# Mutating a minibinder against holo-[acyl-carrier-protein] synthase

The target is holo-[acyl-carrier-protein] synthase from Lactobacillaceae.

Target sequence: MIKGLGVDIAEIDRVRKIYGKHPKFVDKILNPDEIEVFDSLNTEKQKMTYLTGRFSSKESFTKAMGTGLGKIGFHDLSILNHPSGQPYIKTDIFDGNIQISISDTDELVITEVIIEEE

Starting binder: GEWIEQKPPGFESLRVKRDGDKLYREAVLKSDNPAPIKAYKDPTIALSKAMKGVKEAKIIIKSPKKTQTIFLKDGKVVEVKKQ

Predicted complex (target, then binder):
């Protein structure tokens, strides 16, 4: 049974500006396992799309949980990829099935999270 | 199950419902612009294929002048209708 749906749209340029002014923004948003991936990316564009995608994904998860702002922190979950490239959410705060999609244009990242309980 | 709905920017509505192994998705976009439609459509198909235990899905994407209905069966697109 679907428990929640979250959708978020984030501007890559907005995140780029925040990061350019405050590079520690990465540490605020990403866990160490996500920072490892971020650091491995070869271009600024890839890094900014990645950072925006993780920020947006965490917002979408929060919306799907329906728990209100401030109840779920950025470090409570990581968004990682299977070898296939399919994203997934690693977290201890929800025990059911979590599905996530991440899509981008040159300007925007669109993320969607669906959570299910048995 | 019940419909669950969100209204993100660019959408009049975006909703999902699951009845056992059947998944239903509906999105109503505010614009016929093909880029946002494709940016929603392709990941939605991928996410719907990944959902555990889903055998069939019906995905409706509406915009002011267009409607697409996409049918999935056993993790594959089996039909696309455009209206």
């Amino acid at each position: 049974m679907i428990k929640g749906l979250g959708v978020d749209i984030a501007e890559i340029d907005r995140v780029r500006k925040i990061y350019g002014k405050h590079p520690k923004f990465v540490d605020k948003i990403l866990n160490p396992d996500e920072i490892e991936v971020f650091d491995s990316l070869n271009t600024e564009k890839q890094k900014m799309t990645y950072l925006t995608g993780r920020f947006s994904s965490k917002e979408s998860f929060t919306k799907a949980m329906g728990t209100g702002l401030g109840k779920i922190g950025f470090h409570d979950l990581s968004i990682l990829n299977h070898p296939s490239g399919q994203p997934y959410i690693k977290t201890d705060i929800f025990d059911g099935n979590i599905q996530i999609s991440i899509s981008d244009t040159d300007e925007l990242v669109i993320t969607e999270v669906i959570i299910e309980e048995e | 199950g019940e419909w669950i709905e969100q209204k993100p920017p660019g959408f009049e509505s975006l909703r999902v419902k699951r009845d056992g192994d059947k998944l239903y998705r509906e999105a109503v976009l505010k614009s016929d612009n093909p880029a946002p439609i494709k940016a929603y459509k392709d990941p939605t198909i991928a996410l719907s294929k990944a959902m555990k235990g889903v055998k069939e899905a019906k995905i409706i994407i509406k915009s002011p002048k267009k409607t697409q209905t996409i049918f999935l069966k056993d993790g594959k697109v089996v039909e696309v209708k455009k209206q």

All structures and binding changes here are computed predictions, not measurements.

## I4L+P8V+R25I+M51H

Does I4L+P8V+R25I+M51H sacrifice predicted binding strength? Yes, a great deal, so the starting binder remains the reference, the design to beat. In that binder, I4 rests against target I2, K3 and G4, P8 touches target V7, R25 forms a salt bridge with target E112, and M51 nestles among target I2, Q99, I114 and E116. The mutant cannot be placed reliably. Removing a charge partner and putting polar histidine beside two isoleucines may both contribute.

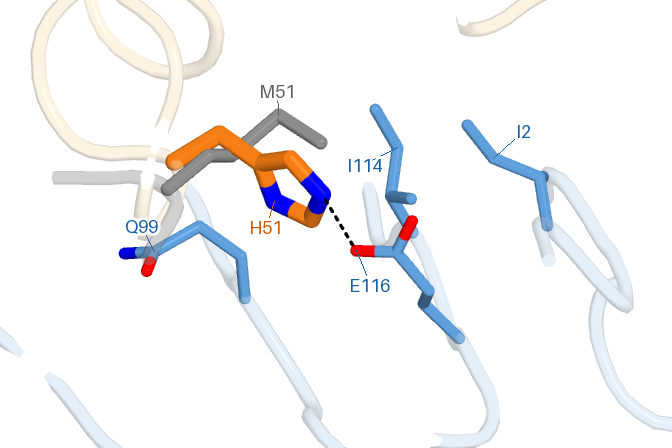
M51H is shown with target I2, Q99, I114 and E116, with the old side chain gray, the new one orange and target residues blue. Dashes in these pictures mark polar contacts in a single prediction; a bond that most other predictions lack is treated as absent in the text.

## L23A+M51S

Is L23A+M51S expected to bind the target worse? Yes, far worse, with no dependable bound arrangement. Binder L23, in strand 3, only grazes target I2, though it may support the fold. Serine is probably too short and polar to replace the packing of the binder's loop residue M51.

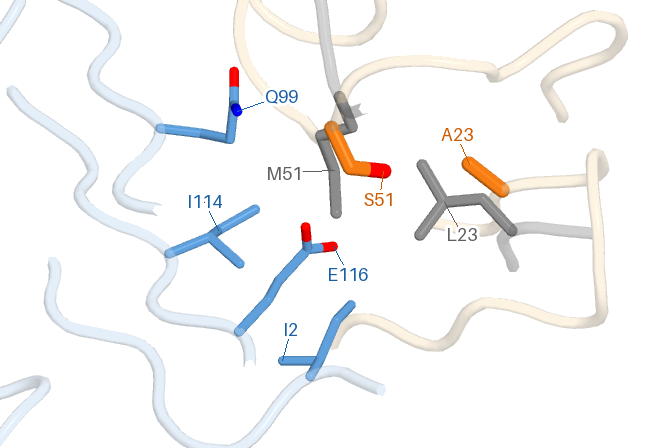
M51S and L23A are shown with target I2, Q99, I114 and E116.

## E2D+I4E+R25V+L47I

Any predicted binding penalty from E2D+I4E+R25V+L47I? Yes, a large one. Binder position 2 stays off the interface and E4 keeps isoleucine's neighbors, but V25 gives up the salt bridge to target E112 and I47 loses target S101. Binder T44 gains a hydrogen bond to target E112, while binder A50 loses its backbone bond to target Q99.

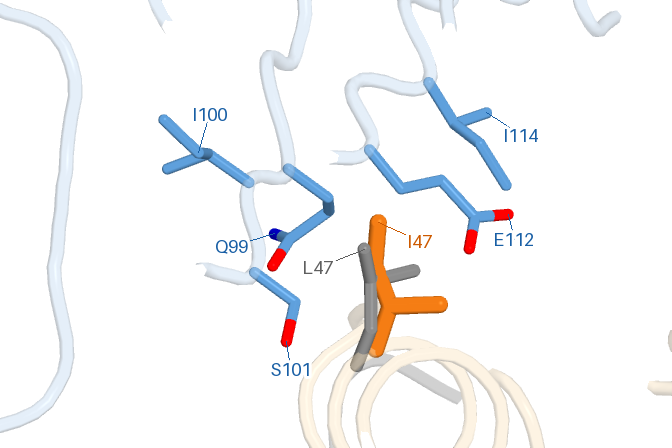
L47I is shown with target Q99, I100, S101, E112 and I114.

## I4Q+V16A+A39T+A50V

Does I4Q+V16A+A39T+A50V leave modelled binding unchanged? No, it falls sharply, and the binder's placement becomes uncertain. In the reference, I4 and V16 share target I2, and V16 also meets target L5 and I114. Glutamine and alanine plausibly weaken this hydrophobic cover. Binder A39 and A50, whose backbones bond to target S103 and Q99, also acquire branched side chains less suited to their helix.

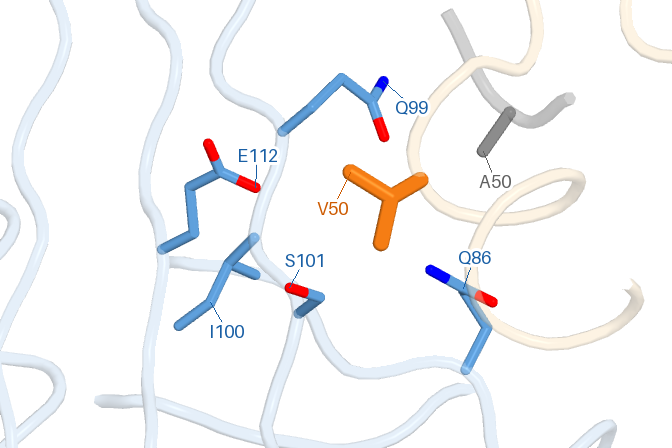
A50V is shown on the reference's pose with target Q86, Q99, I100, S101 and E112.

## F71Y+L72I

Does F71Y+L72I sacrifice computed binding strength? Yes, severely. Neither position in binder strand 5 holds a steady target contact, before or after. The backbone bond from binder A50 to target Q99 disappears, but the contacts do not explain so large a drop.

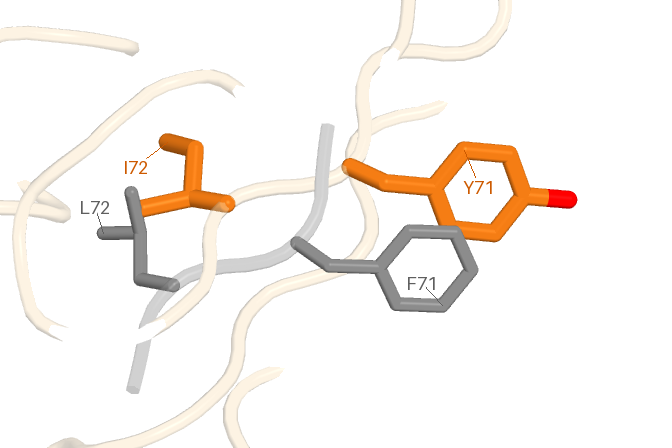
F71Y and L72I are shown with no target residue close enough to draw.

## R18K+L47I

Is R18K+L47I predicted to bind worse? Yes, much worse. Binder K18 retains arginine's contact with target I2 and salt bridge to target E116. In the helix, I47 again loses target S101, although binder Y40 picks up target I110. Isoleucine's branch near the backbone may fit poorly here, but neither mutation is tested alone.

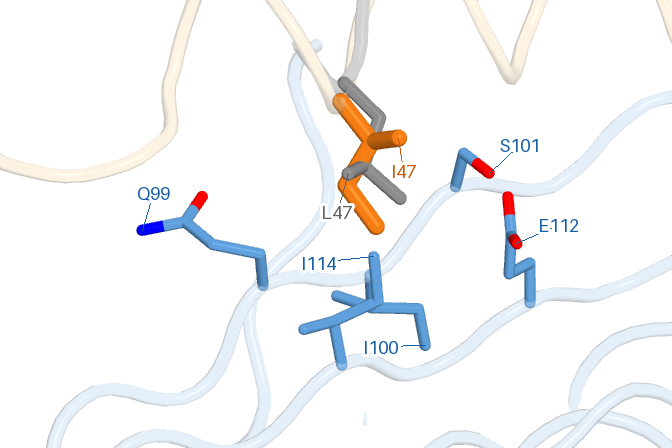
L47I is shown with target Q99, I100, S101, E112 and I114.

## I4K+V16F+R25V+L47I

Any modelled binding penalty from I4K+V16F+R25V+L47I? Yes, a heavy one, and no trustworthy complex emerges. Valine cannot replace the salt bridge from binder R25 to target E112. Added charge at binder position 4 and bulk at 16 may also disturb packing around target I2.

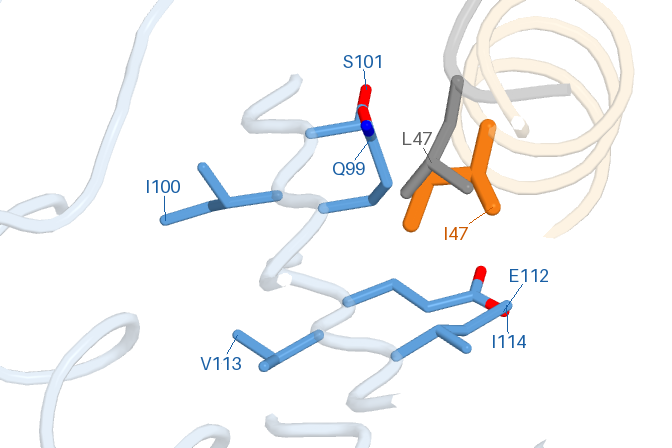
L47I is shown with target Q99, I100, S101, E112, V113 and I114.

## A39Y+P43V

Does A39Y+P43V leave predicted binding unchanged? No, binding goes up, and this mutant becomes the reference. Where binder P43 touches only target S103, V43 lies against target S101, I102, I110, T111 and E112, and its backbone hydrogen-bonds to S101. Unlike proline, valine has a backbone NH to donate, which may help seat the helix.

Binder Y39 trades alanine's backbone bond to target S103 for contact with target T105 and L108. Binder Y40 now meets target I110 and bonds to target E112, and binder L47 reaches target V113, while the bond from binder A50 is lost. Either mutation could drive the gain.

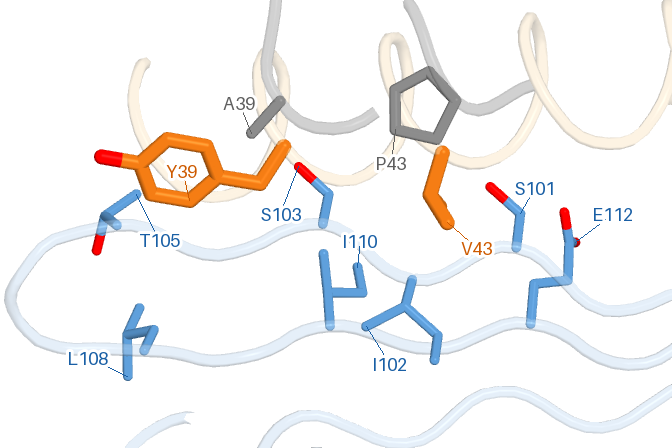
P43V and A39Y are shown with target S101, I102, S103, T105, L108, I110 and E112.

## Q6V+V43Q

Does Q6V+V43Q sacrifice expected binding strength? Yes, greatly. Binder position 6 touches target L5 either way. Binder Q43 bonds to the backbone of target S101 and I110 but loses valine's packing with target I102, T111 and E112, and binder Y40 loses its contacts. The new hydrogen bonds apparently cannot replace a compact nonpolar fit.

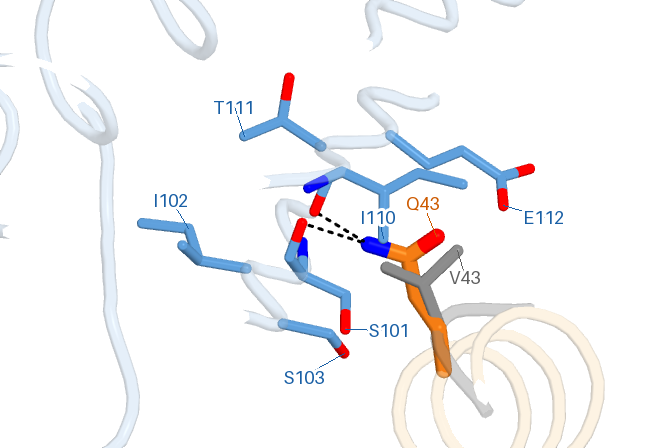
V43Q is shown with target S101, I102, S103, I110, T111 and E112.

## I4F+V16M

Is I4F+V16M expected to bind worse? Yes, far worse, with no reliable placement. Both replacements are hydrophobic, so shape may be the problem: the compact, branched I4 and V16 suit the binder's strands, whereas larger side chains may crowd target I2.

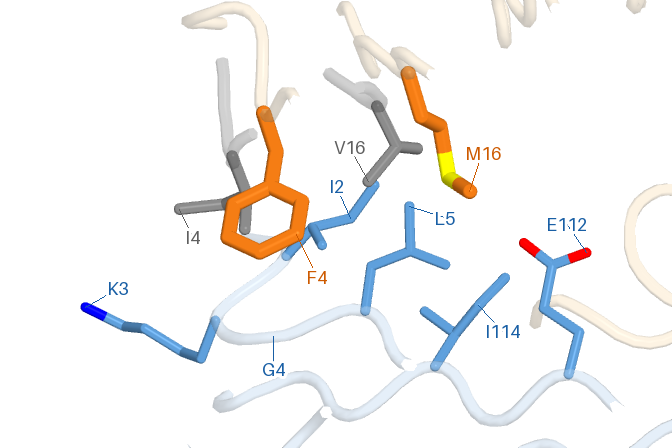
I4F and V16M are shown with target I2, K3, G4, L5, E112 and I114.

## Q6I+K17F

Any computed binding penalty from Q6I+K17F? Yes, a steep one. Binder I6 keeps target L5 and adds target G6, while position 17 only brushes target I2 in either form. Farther away, binder Y39 loses target L108 and binder V43 loses target I102, hinting at a shifted helix. The local contacts offer no clear cause.

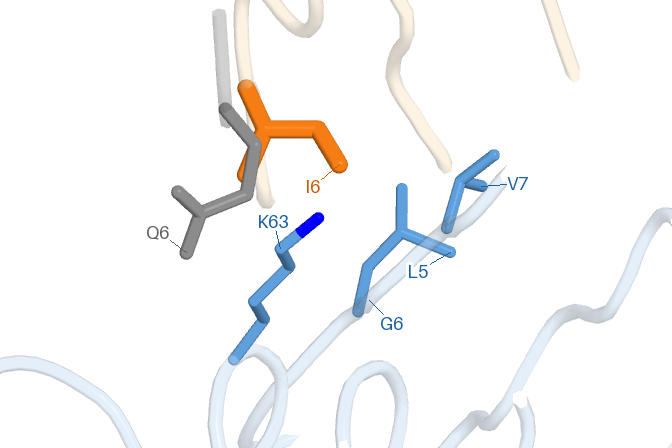
Q6I is shown with target L5, G6, V7 and K63.

## R15Y+K17Y+Y40G+T44Y

Does R15Y+K17Y+Y40G+T44Y leave modelled binding unchanged? No, it plunges, leaving the bound position unresolved. Binder R15, K17 and T44 scarcely meet the target, but Y40 covers target I110 and bonds to target E112. Glycine removes that side chain and may loosen the helix, while tyrosine at 44 may crowd the interface.

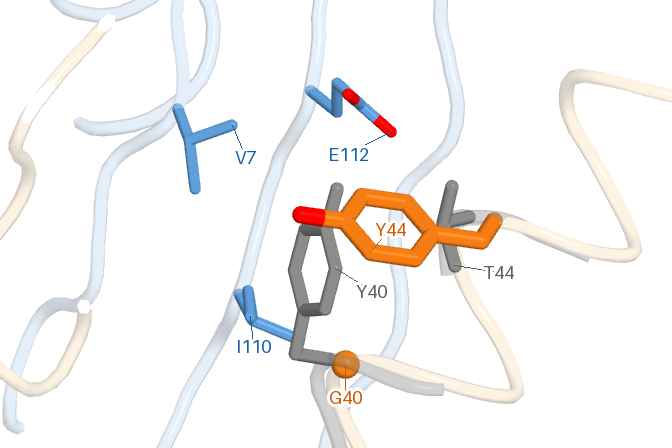
Y40G and T44Y are shown with target V7, I110 and E112.

## Q6V+P9E+Y39A+A46S

Does Q6V+P9E+Y39A+A46S sacrifice predicted binding strength? No, strength improves, and all four mutations enter the reference. Binder V6 keeps the contact with target L5, position 9 stays off the interface, and S46 gains a hydrogen bond to target S101. Binder A39 only skims target T105 and L108, so tyrosine's packing there appears dispensable. Valine's preference for strands may help, but no single mutation can be credited.

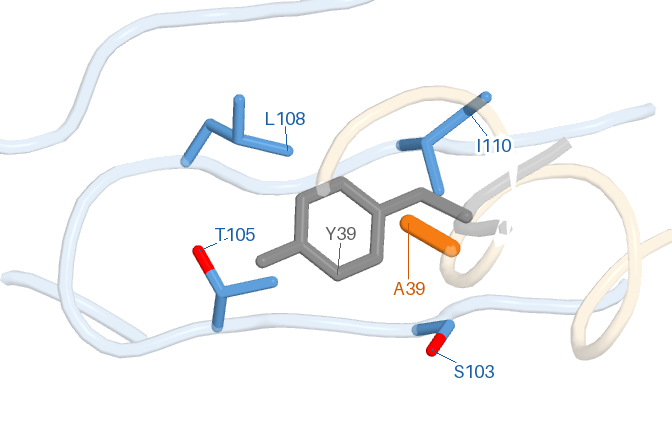
Y39A is shown with target S103, T105, L108 and I110.

## V6I+L14F+R18K+R25Y

Is V6I+L14F+R18K+R25Y predicted to bind worse? Yes, by a wide margin. Binder I6 adds target G6 and V7, F14 adds target E112, and K18 keeps its salt bridge. However, binder Y25 replaces the charge pairing with target E112 with a hydrogen bond and packing, and binder Y40 loses its own bond there. Binder F11 and V43 lose target V7 and I110, respectively. The added bulk may displace better interactions.

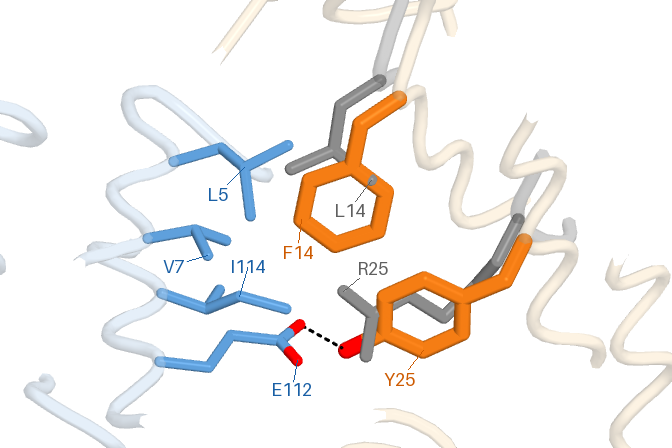
L14F and R25Y are shown with target L5, V7, E112 and I114.

## I4W+R15V

Any expected binding penalty from I4W+R15V? Yes, a penalty, though milder than the earlier ones. Binder W4 extends beyond target I2 and K3 to G4 and L5, and V15 drops arginine's faint contact with target L5. Binder F11 and L14 lose target V7, and binder V16 loses target I2, suggesting that the big ring lifts other residues away.

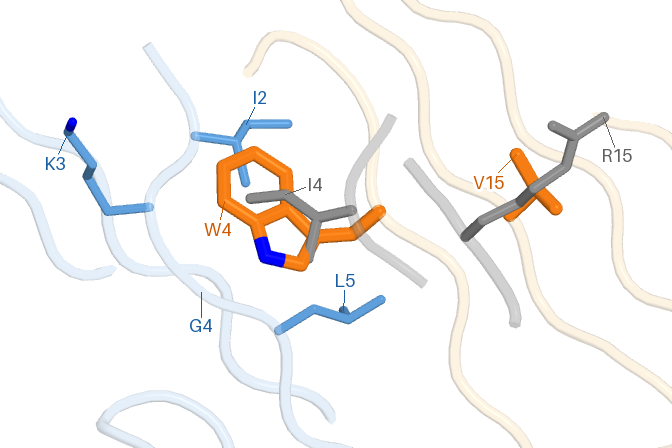
I4W and R15V are shown with target I2, K3, G4 and L5.

## T44V+S46A

Does T44V+S46A leave computed binding unchanged? No, binding goes up, and both mutations are kept. Binder position 44 still only grazes target E112, and A46 gives up the hydrogen bond to target S101. Binder A35 gains target T105, V43 exchanges target T111 and E112 for S103, and L47 loses target V113. A less polar helix face may settle better, though the contacts do not establish why.

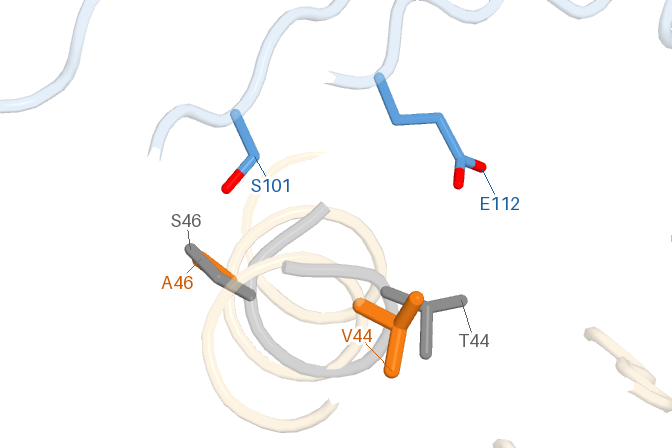
S46A and T44V are shown with target S101 and E112.

## What this target wants from a binder

The best design carries Q6V+P9E+P43V+T44V relative to the start. It is predicted to bind far better, with a confidently modelled interface.

Final binder: GEWIEVKPEGFESLRVKRDGDKLYREAVLKSDNPAPIKAYKDVVIALSKAMKGVKEAKIIIKSPKKTQTIFLKDGKVVEVKKQ

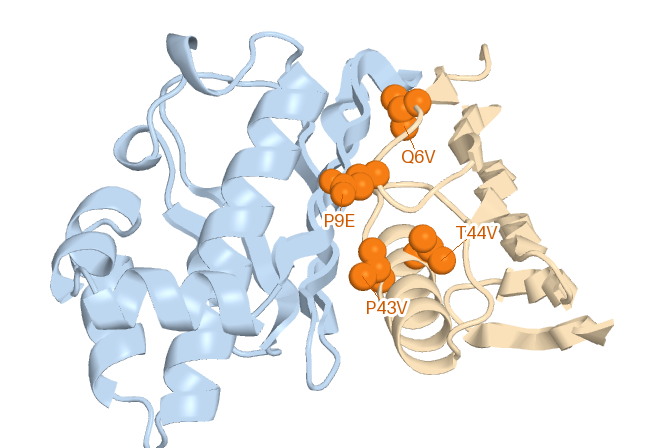
The final complex is shown with the target pale blue, the binder pale orange and side chains that differ from the start as orange spheres.

The predictions favor close-fitting hydrophobic cover for the target's strands. Binder I4, V6, L14 and V16, helped by P8 and F11, cover target I2, L5 and V7. Along the binder's helix, they favor compact valine at 43 against target S101 to S103 and I110, leucine at 47 across target Q99 to S101, and tyrosine at 40 bonding to target E112. Small nonpolar residues suit 44 and 46 as a pair, and the long, nonpolar M51 reaches target I2 and I114. Binder R18 and R25 supply positive partners for target E116 and E112.

Because every mutant combines changes, the cautions are inferences. The predictions disfavor polar or aromatic residues at binder position 4, resizing 16, isoleucine at 6 or 47, an uncharged 25, glycine at 40, and polar residues at 43 or 51. Extra contacts or hydrogen bonds tend not to improve predicted binding when the surrounding fit suffers.